The target is the bifunctional transcriptional activator/DNA repair enzyme AdaA.

Target sequence: MSRAAEETNRRMLRARDAMDRDYARPLDVPALARIAHVSPAHFSRTFRATFGETPHRYLQRRRVERAMYLLRETGRSVTDIAFAVGFASPGTFSRTFRDIVGRSPRAYREEAVAAGVPTCFTMAWSRPD

Starting binder sequence: MSKKEKALKIFNKLQDRVDDIQDELRDIGKVFPGNPDLQSIAKRVADKLDDALDEIWAEIKKQ

Every structure and outcome here is a computed view of the interface, with nothing measured in a lab.

We begin with D20Q. Asp20, on the binder's first helix, forms a salt bridge with the target's Arg106. With D20Q, the binder likely ranks far below the starting design. The model can no longer place it reliably, which suggests that a neutral amide cannot stand in for the negative charge. The starting design remains the parent sequence.

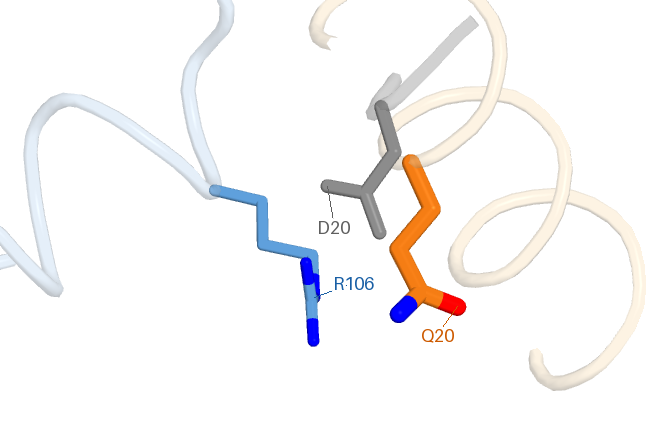
D20Q beside target Arg106, with the old side chain in gray, the new one in orange and the target's residues in blue. Throughout, dashed lines are the polar contacts of just the one model drawn; the description keeps to bonds found in a majority of the models.

Next is D19F, one residue earlier. Asp19 rests against target Ser104 and Arg106 and hydrogen bonds to that arginine's backbone. Predicted binding under D19F is improved. The ring lies against target Val78, Ser104, Pro105 and Arg106, and binder Gln15 picks up a hydrogen bond to target Thr79. Valine and proline offer a nonpolar surface that probably suits a ring better than a carboxylate. We carry D19F forward.

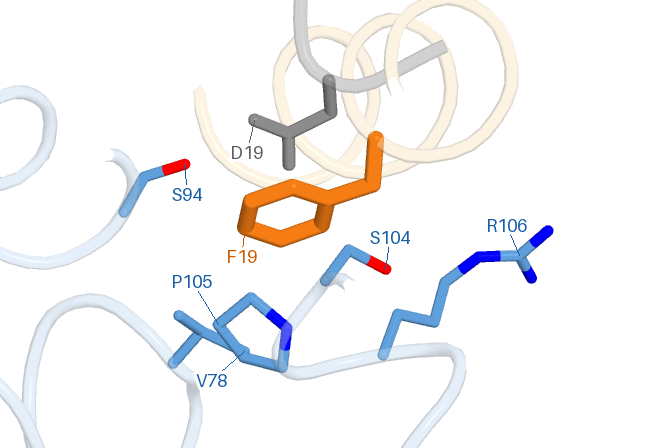
D19F among target Val78, Ser94, Ser104, Pro105 and Arg106.

Step three is F11L, where the first helix meets target Pro90. Against the parent sequence, F11L is predicted to leave a far poorer binder. No dependable pose emerges. Aromatic rings often stack well on proline, and leucine may be a poor replacement for that flat face. Phe11 stays.

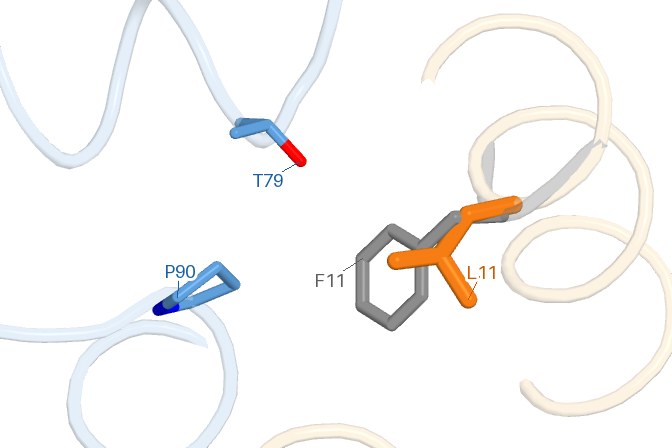
F11L near target Thr79 and Pro90.

Now we cross to the second helix for D50Y. Asp50 touches target Gly91 and Arg95, hydrogen bonds to Ser94 and forms a salt bridge with Arg98. Per the model, D50Y probably lowers affinity. Tyrosine lies against target Gly91, Ser94 and Arg95 but makes neither polar link, and binder Asn12, Gln22 and Asp23 lose hydrogen bonds. New contacts elsewhere, including a salt bridge from binder Asp23 to target Arg98, apparently cannot compensate, so we keep Asp50.

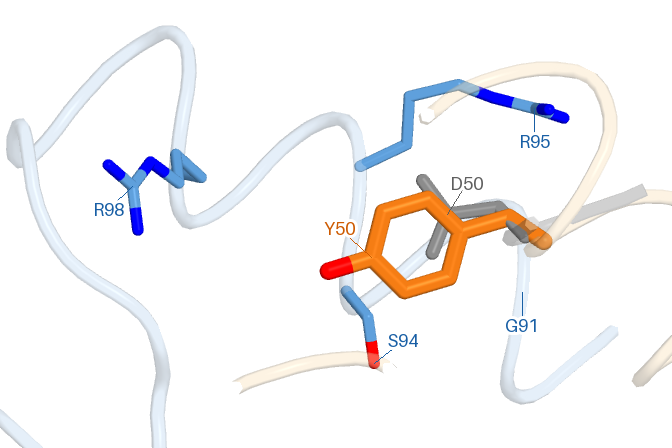
D50Y with target Gly91, Ser94, Arg95 and Arg98.

Back on the first helix, consider R26M. Arg26 touches target Gly102, hydrogen bonds to its backbone and sits close to target Arg103. With R26M, the binder likely ranks above the parent sequence. Methionine settles against target Arg98. Removing a positive charge from this arginine-rich neighborhood plausibly outweighs the lost hydrogen bond, and R26M joins the parent sequence.

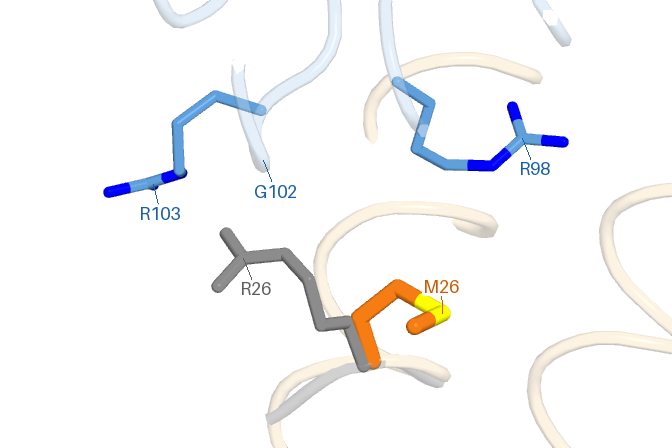
R26M with target Arg98, Gly102 and Arg103.

Step six pairs N12H with M26I on the first helix. Asn12 hydrogen bonds to target Thr79, while Met26 leans on target Arg98. Modelled binding under the pair is improved. His12 trades the hydrogen bond for packing against Thr79, and Ile26 keeps the Arg98 contact. Either might fit more snugly, but we cannot divide the credit. Both go forward.

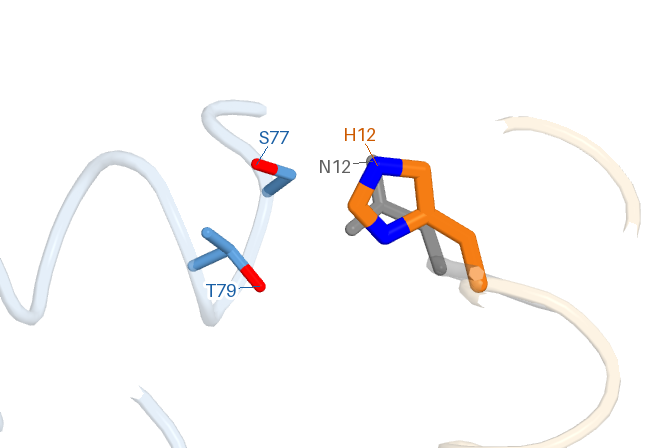
N12H beside target Ser77 and Thr79.

Then come A46W and D54H, both on the second helix. Ala46 only grazes target Arg98. Asp54 hydrogen bonds to target Ser89 and to the backbone of Gly91, against which it also rests. Against the parent sequence, the pair is predicted to make a much poorer binder. It has no trustworthy placement. Tryptophan may crowd the interface, or histidine may break the aspartate's hydrogen bonds. Neither is kept.

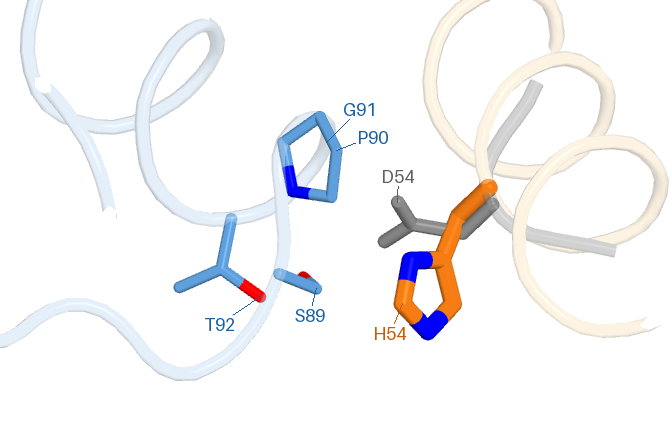
D54H, laid onto the earlier design's pose, with target Ser89, Pro90, Gly91 and Thr92.

Step eight combines F11Y and W57F. Phe11 by now just brushes target Thr79, and Trp57, on the second helix, sits against target Phe83 and Pro90. Per the model, the pair probably boosts affinity. Tyr11 lightly touches Thr79 and Pro90, while Phe57 contacts Thr79 as well as Phe83 and Pro90. The smaller ring at 57 may fit this patch better, though the tyrosine could also contribute. We adopt both.

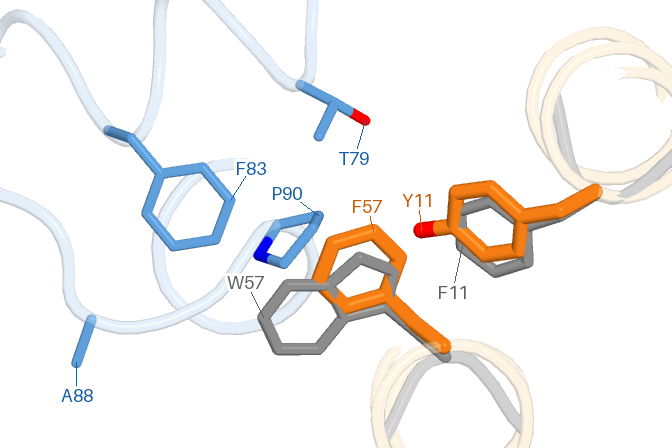
W57F and F11Y with target Thr79, Phe83, Ala88 and Pro90.

What about S2T with Q15S? Ser2, in a loop at the binder's start, has no lasting target contact, and Gln15, on the first helix, hydrogen bonds to target Thr79. With these substitutions, the binder likely ranks below the parent sequence. Neither new residue holds a target contact. Serine is probably too short to reach Thr79, although we cannot rule out an effect of S2T. Both are dropped.

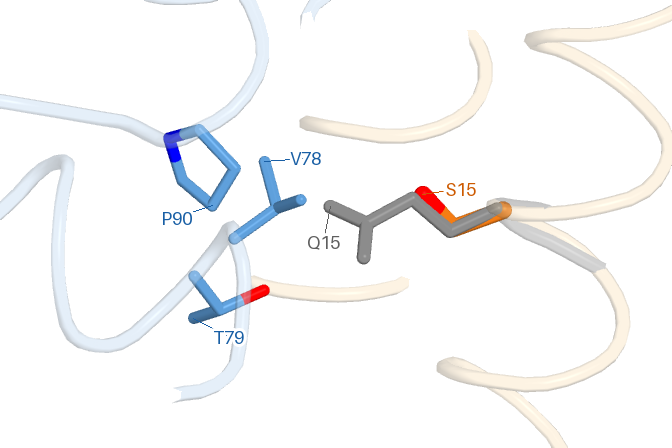
Q15S near target Val78, Thr79 and Pro90.

Step ten is D47F, on the second helix. Asp47 forms salt bridges with target Arg95 and Arg98, and also meets Arg95 through packing and a hydrogen bond from its own backbone. Predicted binding under D47F is severely impaired. Phenylalanine keeps only the packing, binder Asp50 loses its bridge to Arg98, and binder Asp23 loosens its hold on target Ser104. The swap that helped at 19 fails here, presumably because these arginines need a countercharge. Asp47 stays.

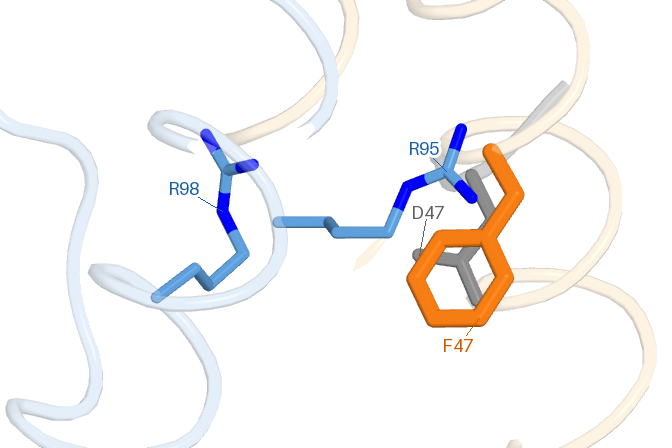
D47F with target Arg95 and Arg98.

We return to the first helix with Q22W. Gln22 lies against target Arg98 and hydrogen bonds to it. Against the parent sequence, Q22W is predicted to leave a far poorer binder. Tryptophan spreads over target Arg98, Gly102, Arg103 and Ser104, but the hydrogen bond goes, binder Asp23 loses contacts with Ser104, and binder Ile26 leaves Arg98. The bulky ring seems to gain surface at its neighbors' expense, so we keep Gln22.

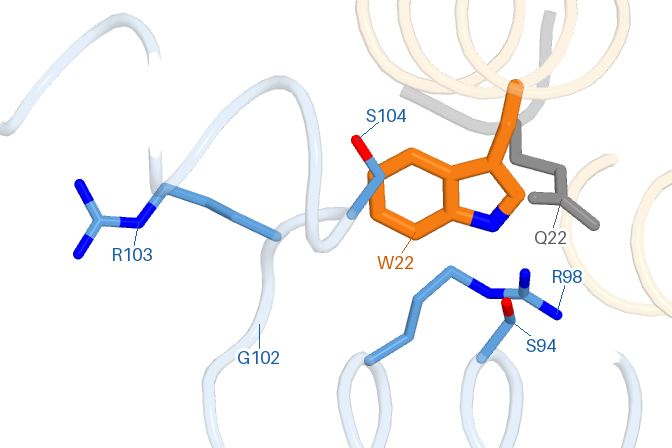
Q22W among target Ser94, Arg98, Gly102, Arg103 and Ser104.

Step twelve brings I26M and A46R. Ile26 rests on target Arg98, which Ala46 scarcely reaches. Per the model, the pair probably lowers affinity sharply. Met26 finds no stable contact, Arg46 presses a positive charge against Arg98, and binder Asp16, Gln22 and Asp23 lose contacts. Methionine served at 26 earlier, so repulsion is the likelier cause, though it is not tested alone. The parent sequence stands.

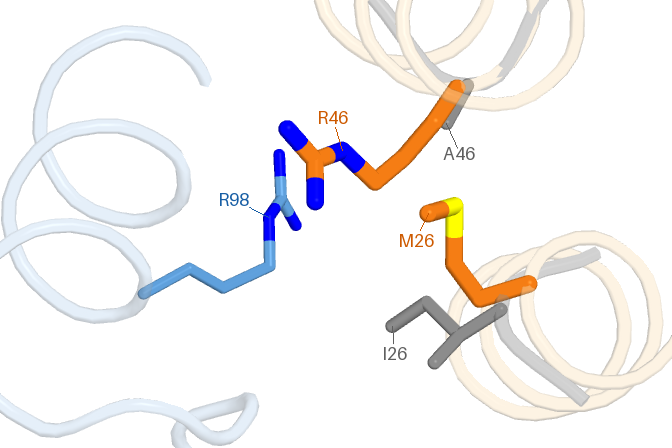
I26M and A46R near target Arg98, with the old binder laid onto the new pose.

Now take D23N, on the first helix. Asp23 nestles against target Ser104 and hydrogen bonds to its side chain and backbone. With D23N, the binder likely ranks below the parent sequence. Asparagine retains the hydrogen bonds but loses the packing. A neutral amide is generally a weaker acceptor than a carboxylate, which may explain the difference. Asp23 stays.

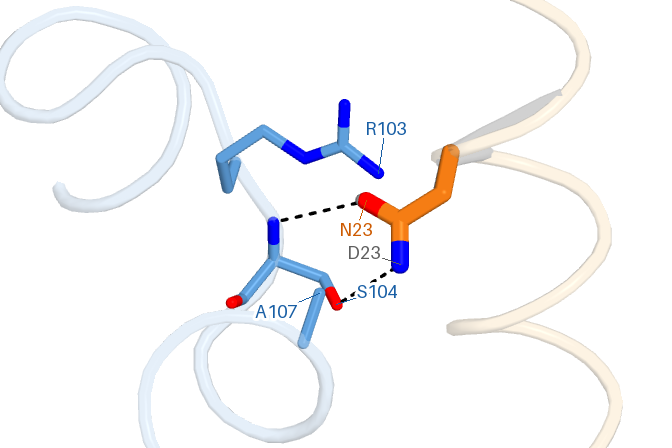
D23N with target Arg103, Ser104 and Ala107.

Step fourteen changes both helices, with Q22M and D47T. Gln22 hydrogen bonds to target Arg98, and Asp47 bridges target Arg95 and Arg98. Computed binding under the pair is greatly impaired. The model settles on no convincing pose. Each substitution removes a polar partner of Arg98, a plausible cause, but their shares are unknown. We keep neither.

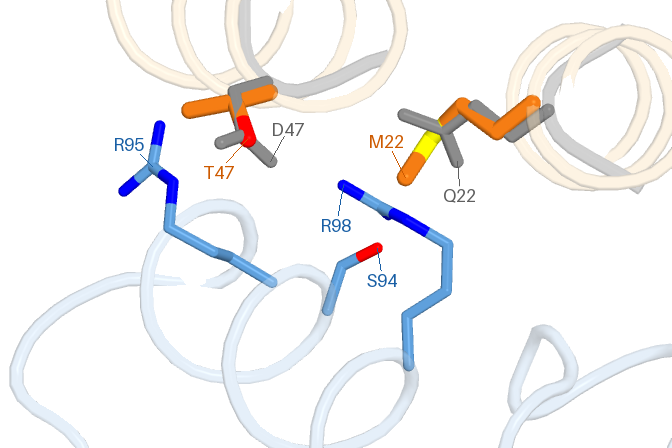
D47T and Q22M, laid onto the earlier design's pose, with target Ser94, Arg95 and Arg98.

With D23T we revisit the aspartate that hydrogen bonds to target Ser104. Against the parent sequence, D23T is predicted to give a much poorer binder. Threonine merely skims target Ser104 and Ala107, and binder Gln22 stops packing against target Arg98. Unlike asparagine, this short, branched side chain apparently cannot position an oxygen for those hydrogen bonds. It is set aside.

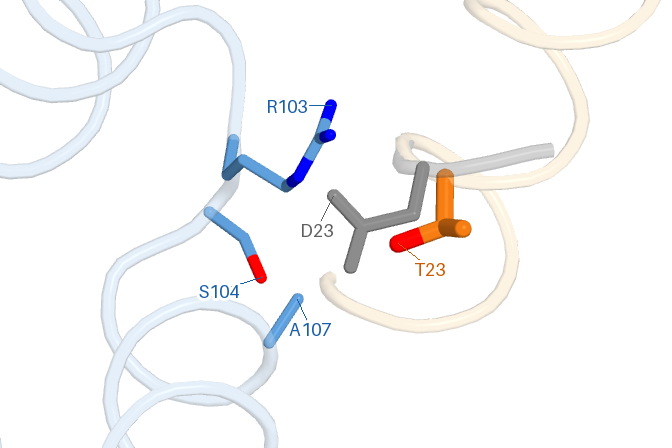
D23T with target Arg103, Ser104 and Ala107.

Step sixteen, Q22S, shortens the glutamine that touches and hydrogen bonds to target Arg98. Per the model, Q22S probably lowers affinity. Serine still touches Arg98 but makes no hydrogen bond. Binder Asp47 also loses its polar links to target Arg95, and binder Asp50 its bond to target Ser94. Glutamine's reach may help organize this whole network, and we retain it.

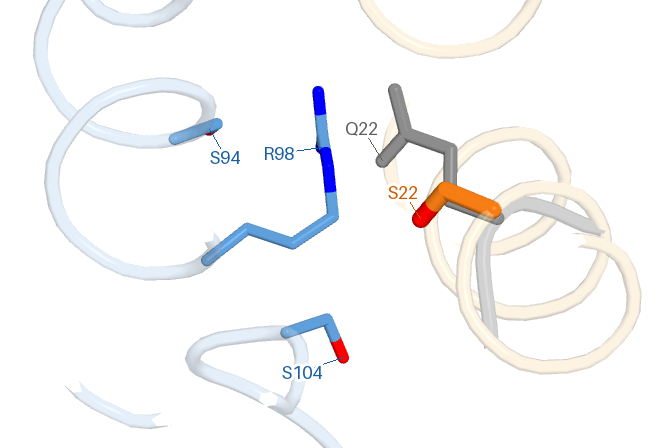
Q22S with target Ser94, Arg98 and Ser104.

Next is I26L, where the binder's isoleucine lies against target Arg98. With I26L, the binder likely ranks alongside the parent sequence. Leucine makes the same contact, so the exact branching seems to matter little. Ile26 remains.

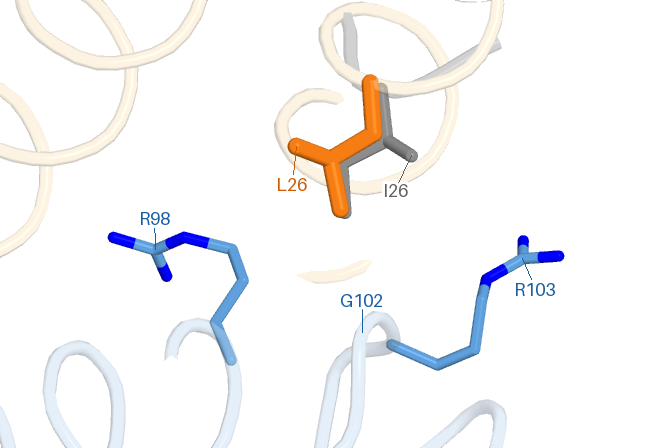
I26L with target Arg98, Gly102 and Arg103.

Step eighteen joins Y11L and D50S. Tyr11 grazes target Thr79 and Pro90, while Asp50 touches target Gly91, hydrogen bonds to Ser94 and pairs with Arg98. Binding under these substitutions is expected to be badly impaired. There is no reliable pose to inspect. Leucine at 11 and loss of the acid at 50 each hurt earlier, so both may contribute, and both are discarded.

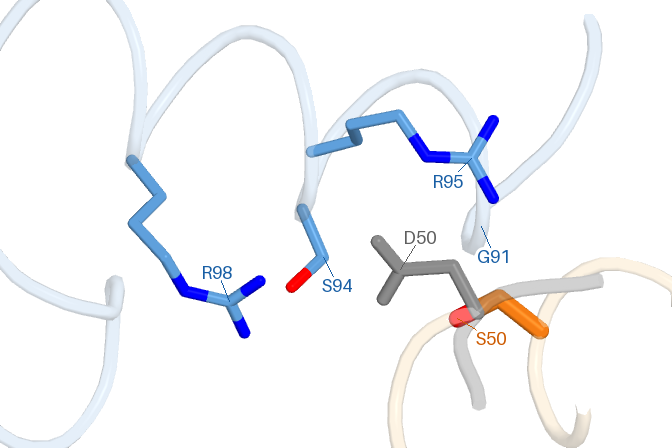
D50S with target Gly91, Ser94, Arg95 and Arg98.

Step nineteen is D50K, replacing that same partner of target Gly91, Ser94 and Arg98. Against the parent sequence, D50K is predicted to leave a far poorer binder. The model cannot seat it with any certainty. Lysine presumably turns attraction to Arg98 into repulsion, so Asp50 stays.

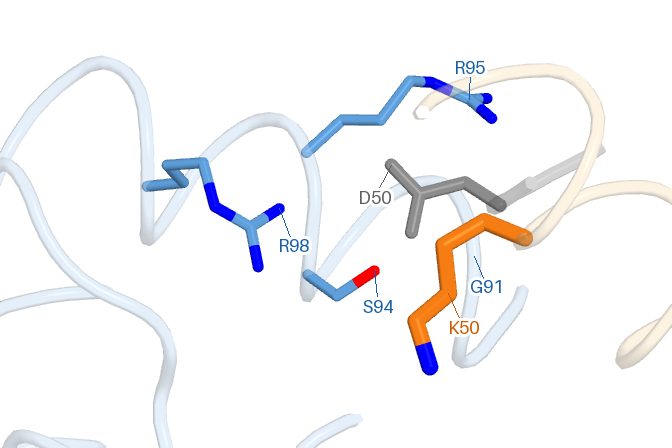
D50K with target Gly91, Ser94, Arg95 and Arg98.

The best design is therefore the one from step eight. It carries F11Y, N12H, D19F, R26I and W57F, has a confidently modelled interface, and is predicted to bind far better than the start.

Final binder sequence: MSKKEKALKIYHKLQDRVFDIQDELIDIGKVFPGNPDLQSIAKRVADKLDDALDEIFAEIKKQ

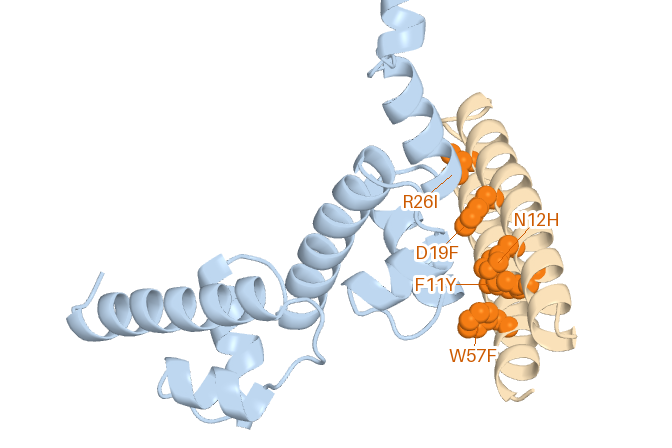
The final complex, with the target in pale blue, the binder in pale orange and side chains that differ from the start as orange spheres.

So what does this target want? The predictions favor acids facing its arginines: binder Asp16 and Asp20 at target Arg106, and binder Asp47, Asp50 and Asp51 around target Arg95 and Arg98. They also favor polar side chains with enough reach, with binder Gln22 meeting target Arg98, Asp23 meeting target Ser104 and probably Gln15 meeting target Thr79. Binder Asp54 bonds to target Ser89 and Gly91, but is changed only in a pair, and the case for Asp16 and Asp51 rests on contacts alone.

Around that polar network, the predictions favor binder Phe19 over target Val78 and Pro105, and an uncharged, hydrophobic residue such as isoleucine or leucine at 26. Near target Thr79, Phe83 and Pro90, they favor aromatic rings at binder positions 11 and 57, with His12 alongside. They disfavor leucine at 11, a bulky or very short residue at 22, removing the acids at 20, 23, 47 or 50, and placing positive charge beside the target's arginines.